# Nanobody design against a phage head-tail adaptor

The target is a phage head-tail adaptor from Staphylococcaceae, or possibly one domain of it. Its site combines an acidic loop bearing hydrophobic side chains with neighbouring strands and a basic patch.

Target sequence: MAYHFNSRIEIIKEVEGDDDFLPGGGGTVDKTIAKPWADVRTIKGSEYADLGTTVNEYPIRFIIRYREGIENAHFVKYGKRKYNIKSVTNDNGRNQTLTIFAISKFM

Starting nanobody: EVQLVESGGGLVQTGDSLRLSCAASGSDLYFAIMAWFRQAPGKQRELVARVTYDGDTYYADFAKVRFTISRDTAKQTVYLQMSSLRPEDTAVYYCAVRLSLDKYWGQGTQVTVSS

Backbone model:
Amino acid sequence: MAYHFNSRIEIIKEVEGDDDFLPGGGGTVDKTIAKPWADVRTIKGSEYADLGTTVNEYPIRFIIRYREGIENAHFVKYGKRKYNIKSVTNDNGRNQTLTIFAISKFM
Amino acid sequence: EVQLVESGGGLVQTGDSLRLSCAASGSDLYFAIMAWFRQAPGKQRELVARVTYDGDTYYADFAKVRFTISRDTAKQTVYLQMSSLRPEDTAVYYCAVRLSLDKYWGQGTQVTVSS
Repeated sequence: MAYHFNSRIEIIKEVEGDDDFLPGGGGTVDKTIAKPWADVRTIKGSEYADLGTTVNEYPIRFIIRYREGIENAHFVKYGKRKYNIKSVTNDNGRNQTLTIFAISKFM
Repeated sequence: EVQLVESGGGLVQTGDSLRLSCAASGSDLYFAIMAWFRQAPGKQRELVARVTYDGDTYYADFAKVRFTISRDTAKQTVYLQMSSLRPEDTAVYYCAVRLSLDKYWGQGTQVTVSS
């Protein structure tokens, strides 16, 4: 399968903030982990129903070259959305590509 | 290289309203937290209000009833609508932006509320 790594994405983790913008330690800030190039695969309406997502969820797949340190607790910023990572799959276990399945709940 | 330009300050009377504006340029700030701070003479700078990219707001107790923060994401602009102004609201008001771990500050705009 041919991949086209032509979209820049930003992978972040949330860290707790306790500073002048976030008084009382009640918020988080985004810390950049990586900005890889990705093949972005939007999920079509028929796949929506099979995935069991709700009306206000936006599922998406990002395929990147293999790297360590990406976890389900992390997020992807892409296309004016912040997606929660739901799974990270080492494609065929060969350390060549990762498939990141993520969902935006912002909508 | 992020630049923040405040406007809308001035001299007003007790009970008046003012709307502060802050235009941000020089970087893509879509995901930033945008905020207003103020510093009165002899006091420390304090948060007035902030708004996240997805519309979540926070207000200091003194601002909760009388002030409203909003943003126009397309214009990268943040506003502070101040109502029922009091002399104790007299301060320099600073626009501020946080993108990831980085913080950026405007030069400030003076708001003076006379009796």

All structures and binding effects described here come from computation, not measurement. Numbering runs sequentially along each chain rather than following an antibody scheme. Every change is made in the binder, on the best design so far, called the incumbent.

## 1. p.Ala35Lys

The CDR1 change p.Ala35Lys is predicted to weaken binding. Binder Ala35 rests against target Phe21, whereas the variant has no reliable placement on the target. A long, charged side chain probably fits poorly against this ring.

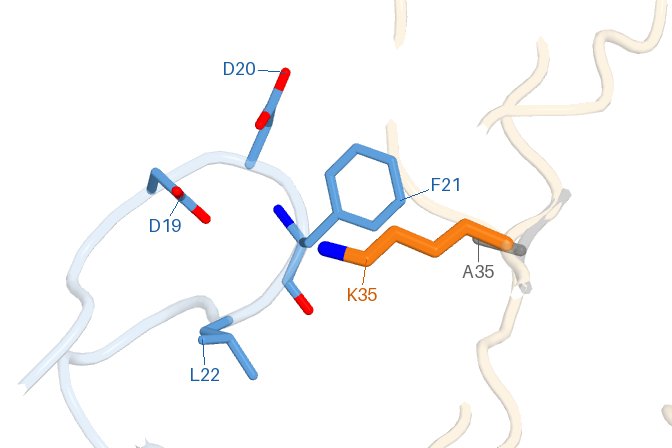
p.Ala35Lys overlaid on the incumbent's pose near target Asp19 to Leu22, with the old side chain gray, the new one orange and target residues blue. Only one of the repeated predictions is pictured each time, with dashes for its possible hydrogen bonds; the text goes by what most predictions agree on, which may be fewer bonds.

## 2. p.Arg50Met, p.Ala96Phe and p.Lys103Val

Together, p.Arg50Met, p.Ala96Phe and p.Lys103Val give a predicted loss. In the incumbent, Arg50 (CDR2) grazes target Phe21 and Leu22. Ala96 and Lys103 (CDR3) both contact Phe21, and the lysine forms salt bridges with target Asp19 and Asp20. The variant's pose is uncertain; crowding and lost charge pairing are both plausible causes.

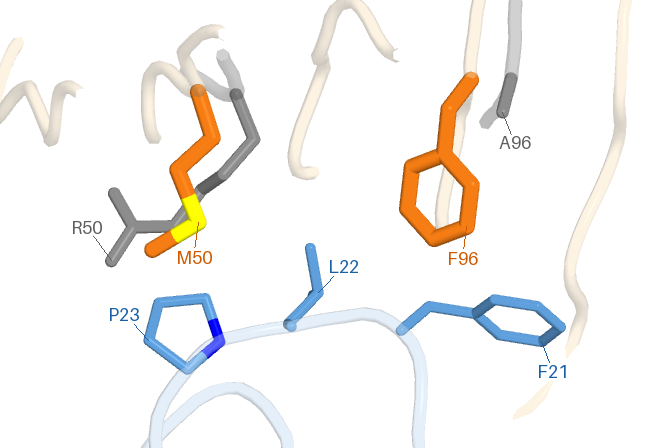
p.Arg50Met and p.Ala96Phe beside target Phe21, Leu22 and Pro23.

## 3. p.Tyr30Trp, p.Phe31Tyr and p.Ala96Gly

The variant with p.Tyr30Trp, p.Phe31Tyr and p.Ala96Gly is predicted to bind more weakly. In CDR1, Tyr30 lies against target Lys80 and hydrogen-bonds to its backbone, while Phe31 contacts target Lys77, Lys80 and Arg81. Both rings grow, and position 96 loses the methyl that meets target Phe21. No dependable pose emerges, and no single change can be blamed.

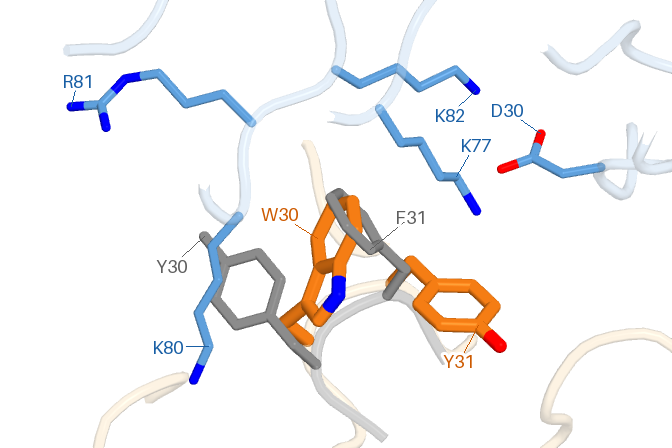
p.Tyr30Trp and p.Phe31Tyr near target Lys77, Lys80 and Arg81.

## 4. p.Arg50Met

Alone, p.Arg50Met is predicted to weaken binding. The arginine's light touch on target Phe21 and Leu22 hardly explains why the variant's position becomes uncertain. Its positive charge may suit the acidic loop.

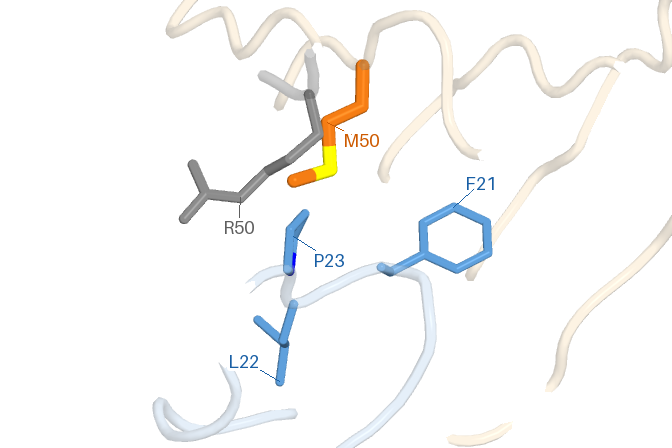
p.Arg50Met next to target Phe21, Leu22 and Pro23.

## 5. p.Tyr53Glu, p.Ala96Met and p.Ser100Tyr

A predicted loss follows p.Tyr53Glu, p.Ala96Met and p.Ser100Tyr. Beforehand, Tyr53 (CDR2) brushes target Lys82, Ala96 meets target Phe21, and Ser100 (CDR3) hydrogen-bonds to the backbone of target Asp30. The variant cannot be placed with confidence. Added bulk at 96 or 100 may interfere, but the effects are not separable.

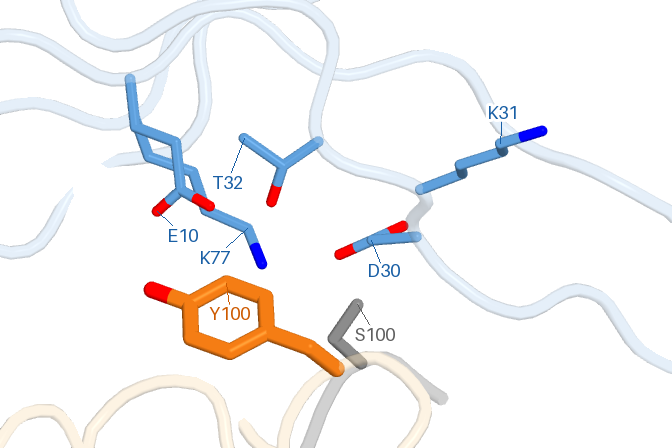
p.Ser100Tyr overlaid on the incumbent's pose near target Glu10, Asp30 and Thr32.

## 6. p.Ala96Val

With p.Ala96Val, the nanobody is predicted to bind more weakly. Valine adds just two methyl groups beside target Phe21, yet the binding mode becomes unclear. This suggests little spare room around the ring.

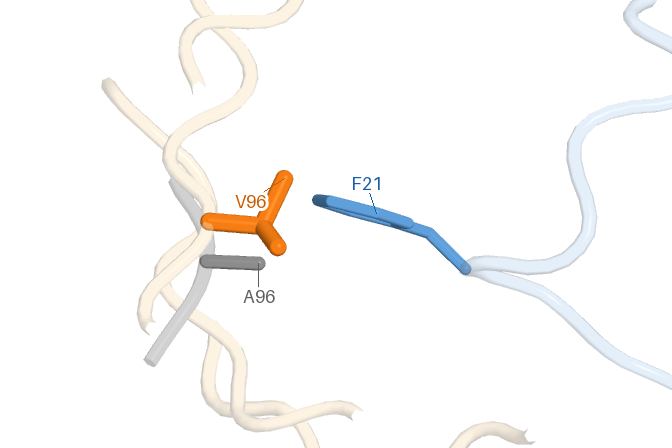
p.Ala96Val beside target Phe21.

## 7. p.Phe31Ile

The change p.Phe31Ile brings a predicted loss, and no trustworthy pose. Binder Phe31 lies against target Lys77, Lys80 and Arg81. A flat ring can cover such long side chains and attract their charges, which branched isoleucine probably does less well.

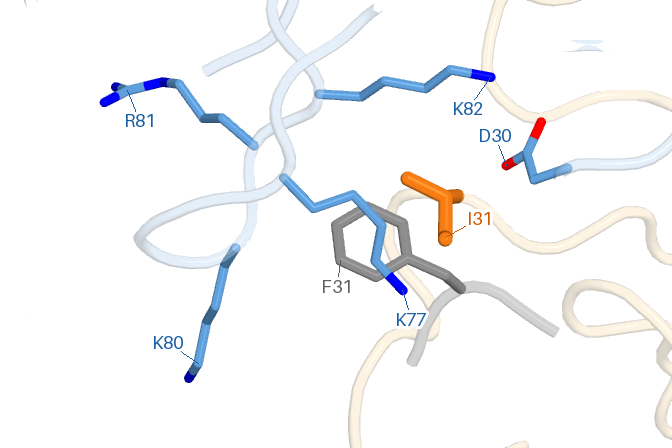
p.Phe31Ile near target Lys77, Lys80 and Arg81.

## 8. p.Tyr30Glu

Introducing p.Tyr30Glu is predicted to weaken binding. Glutamate could in principle pair with target Lys80, but the tyrosine's packing and hydrogen bond give way to an unresolved pose. Ring contact may matter more here than opposite charge.

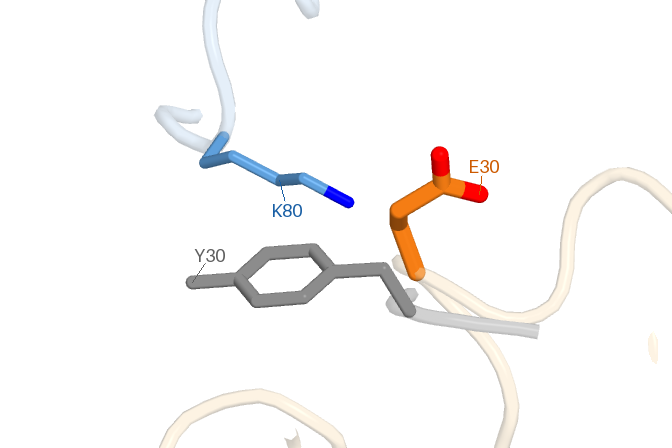
p.Tyr30Glu overlaid on the incumbent's pose at target Lys80.

## 9. p.Tyr30Phe

The variant with p.Tyr30Phe is predicted to bind more tightly and becomes the incumbent. The ring stays against target Lys80 without the backbone hydrogen bond, and binder Leu101 gains contact with target Lys31. The hydroxyl seems dispensable, and removing it may let the binder settle differently.

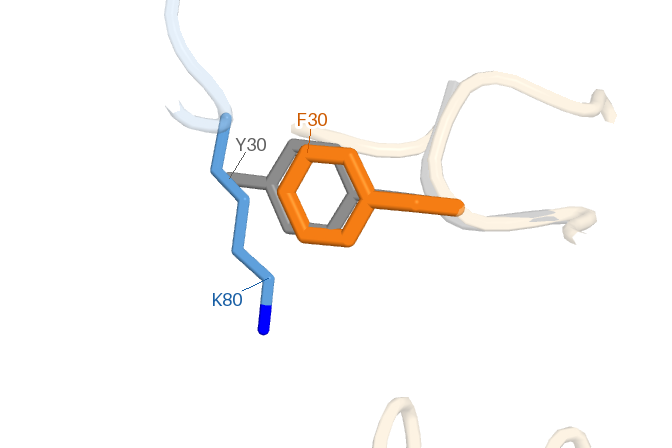
p.Tyr30Phe at target Lys80.

## 10. p.Tyr58Ala

The CDR2 change p.Tyr58Ala leaves predicted binding about the same, so the incumbent stays. Alanine touches target Pro23, as tyrosine does, suggesting that this contact needs no ring.

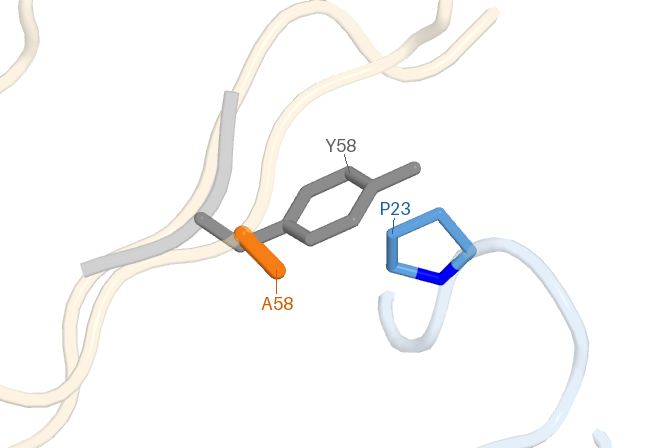
p.Tyr58Ala beside target Pro23.

## 11. p.Arg50Pro

For p.Arg50Pro, the result is a predicted loss. Proline still grazes target Phe21 but no longer reaches Leu22. Like methionine, it removes a positive charge near the acidic loop, and it may also strain the binder's backbone.

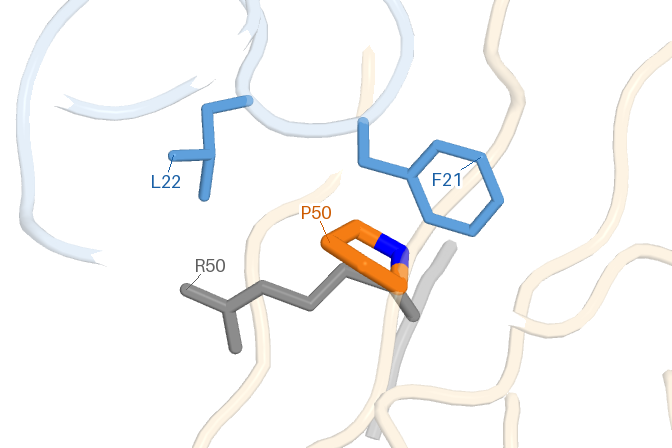
p.Arg50Pro near target Phe21 and Leu22.

## 12. p.Val97Ile, p.Arg98Ser and p.Ser100Met

Combining p.Val97Ile, p.Arg98Ser and p.Ser100Met in CDR3 gives a large predicted loss. In the incumbent, Val97 skims target Phe21 and Ser100 hydrogen-bonds to target Asp30. Arg98 forms a salt bridge with target Asp19 and contacts Phe21 and Val29. The variant finds no convincing pose. Shortening residue 98 is a plausible cause, though it is not isolated.

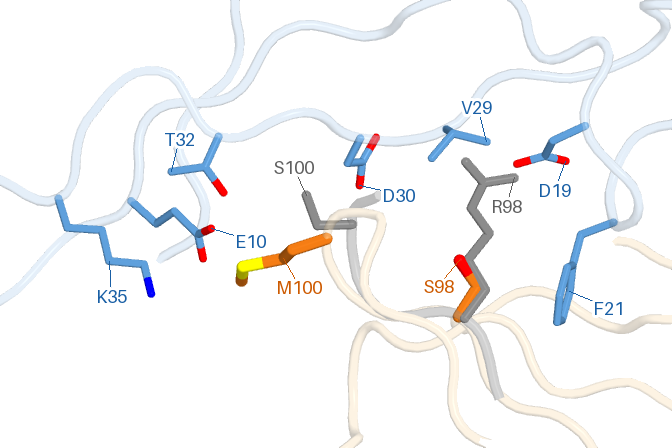
p.Arg98Ser and p.Ser100Met near target Asp19, Phe21, Val29 and Asp30.

## 13. p.Arg98Tyr

The change p.Arg98Tyr is predicted to strengthen binding greatly and is carried forward. Tyrosine gives up the salt bridge to target Asp19 but keeps Phe21 and Val29, adds Gly17 and Asp18, and hydrogen-bonds to the Asp18 backbone. Binder Lys103 gains packing and a salt bridge with Asp18, while binder Ile33 loses contact with Phe21. A ring with a polar tip appears to fit this loop better than arginine does.

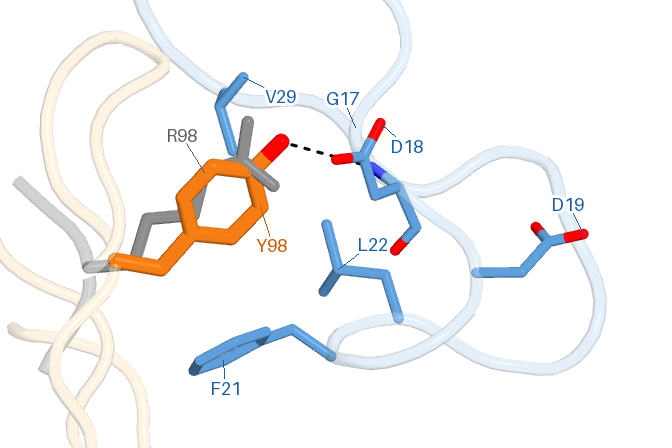
p.Arg98Tyr among target Gly17, Asp18, Asp19, Phe21 and Val29.

## 14. p.Phe30Gly, p.Tyr53Ser and p.Tyr58Phe

With p.Phe30Gly, p.Tyr53Ser and p.Tyr58Phe, the nanobody is predicted to bind far more weakly. Gly30 and Ser53 make no lasting contact, where their predecessors reach target Lys80 and Lys82 respectively. Phe58 keeps target Pro23. Binder Phe31 also loses target Lys80 and Arg81, and framework Phe37 loses target Asp20. Removing the ring at 30 may loosen CDR1, although the other changes could contribute.

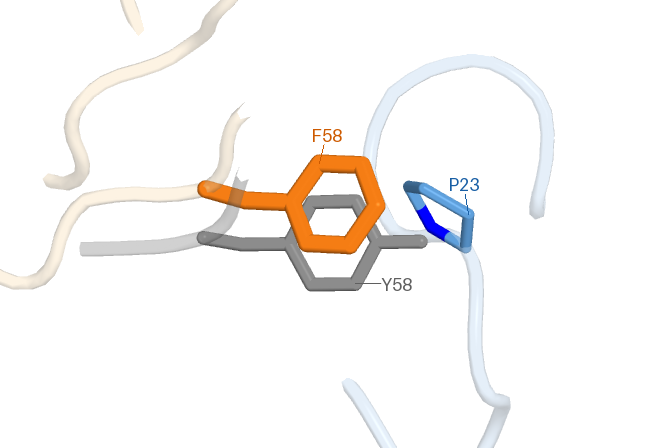
p.Tyr58Phe beside target Pro23.

## 15. p.Ser100His

On its own, p.Ser100His gives a predicted loss. In the current incumbent, Ser100 only brushes target Asp30 and Thr32. Histidine extends this to target Glu10 and Lys77, but every contact is faint, so the extra bulk may bring little in return.

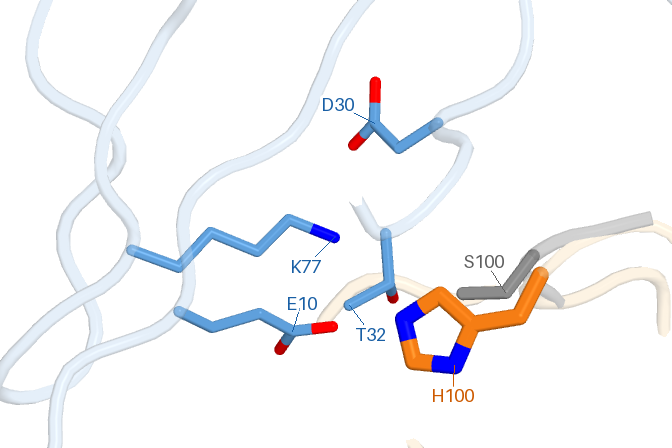
p.Ser100His near target Glu10, Asp30, Thr32 and Lys77.

## 16. p.Asp54Glu, p.Leu99Asp and p.Ser100His

Together, p.Asp54Glu, p.Leu99Asp and p.Ser100His yield a predicted gain, and all are kept. His100 now hydrogen-bonds to target Glu10 and lies against both Glu10 and Asp30. Positions 54 (CDR2) and 99 (CDR3) make no persistent target contact before or after. Since histidine alone is unfavorable, one or both companions may help position it indirectly.

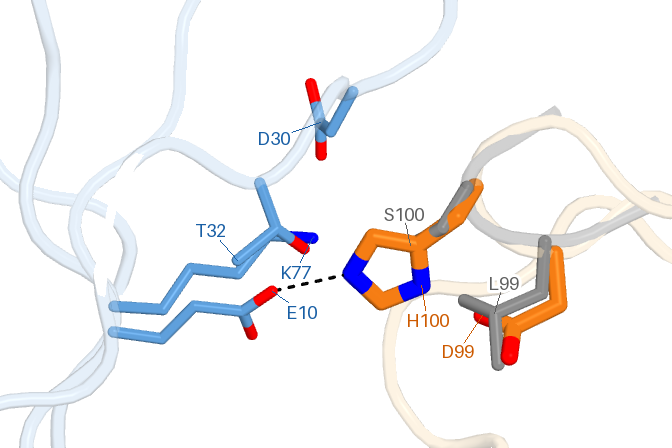
p.Leu99Asp and p.Ser100His with target Glu10, Asp30, Thr32 and Lys77.

## The resulting design

Variant 16 is the best overall, carrying p.Tyr30Phe, p.Asp54Glu, p.Arg98Tyr, p.Leu99Asp and p.Ser100His. It is predicted to bind far more tightly than the starting nanobody, with a confidently modelled interface.

Final sequence: EVQLVESGGGLVQTGDSLRLSCAASGSDLFFAIMAWFRQAPGKQRELVARVTYEGDTYYADFAKVRFTISRDTAKQTVYLQMSSLRPEDTAVYYCAVYDHLDKYWGQGTQVTVSS

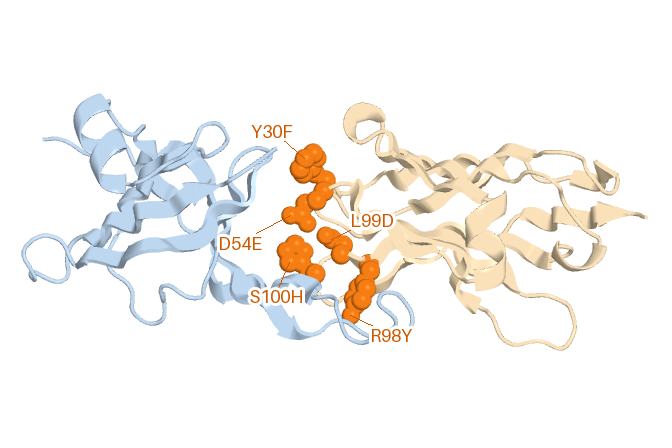
The final complex, with the target pale blue, the binder pale orange and side chains that differ from the start as orange spheres.

## What this target wants

The predictions favor enclosing target Phe21 with small binder residues, Ala35 and Ala96, alongside aromatic Phe37, Tyr98 and Trp105. Tyr98 also hydrogen-bonds to the loop backbone, while Lys103 pairs with target Asp18 and Asp20. Binder Ile33 and Arg50 meet target Leu22, and Leu47 and Tyr58 meet Pro23, though position 58 tolerates alanine.

At the basic patch around target Lys80, the predictions favor phenylalanine at binder positions 30 and 31. His100 is favored at target Glu10 only in the tested combination with Glu54 and Asp99. They argue against enlarging binder residue 35 or 96, removing the ring at 30 or 31, and replacing Arg50 with methionine or proline.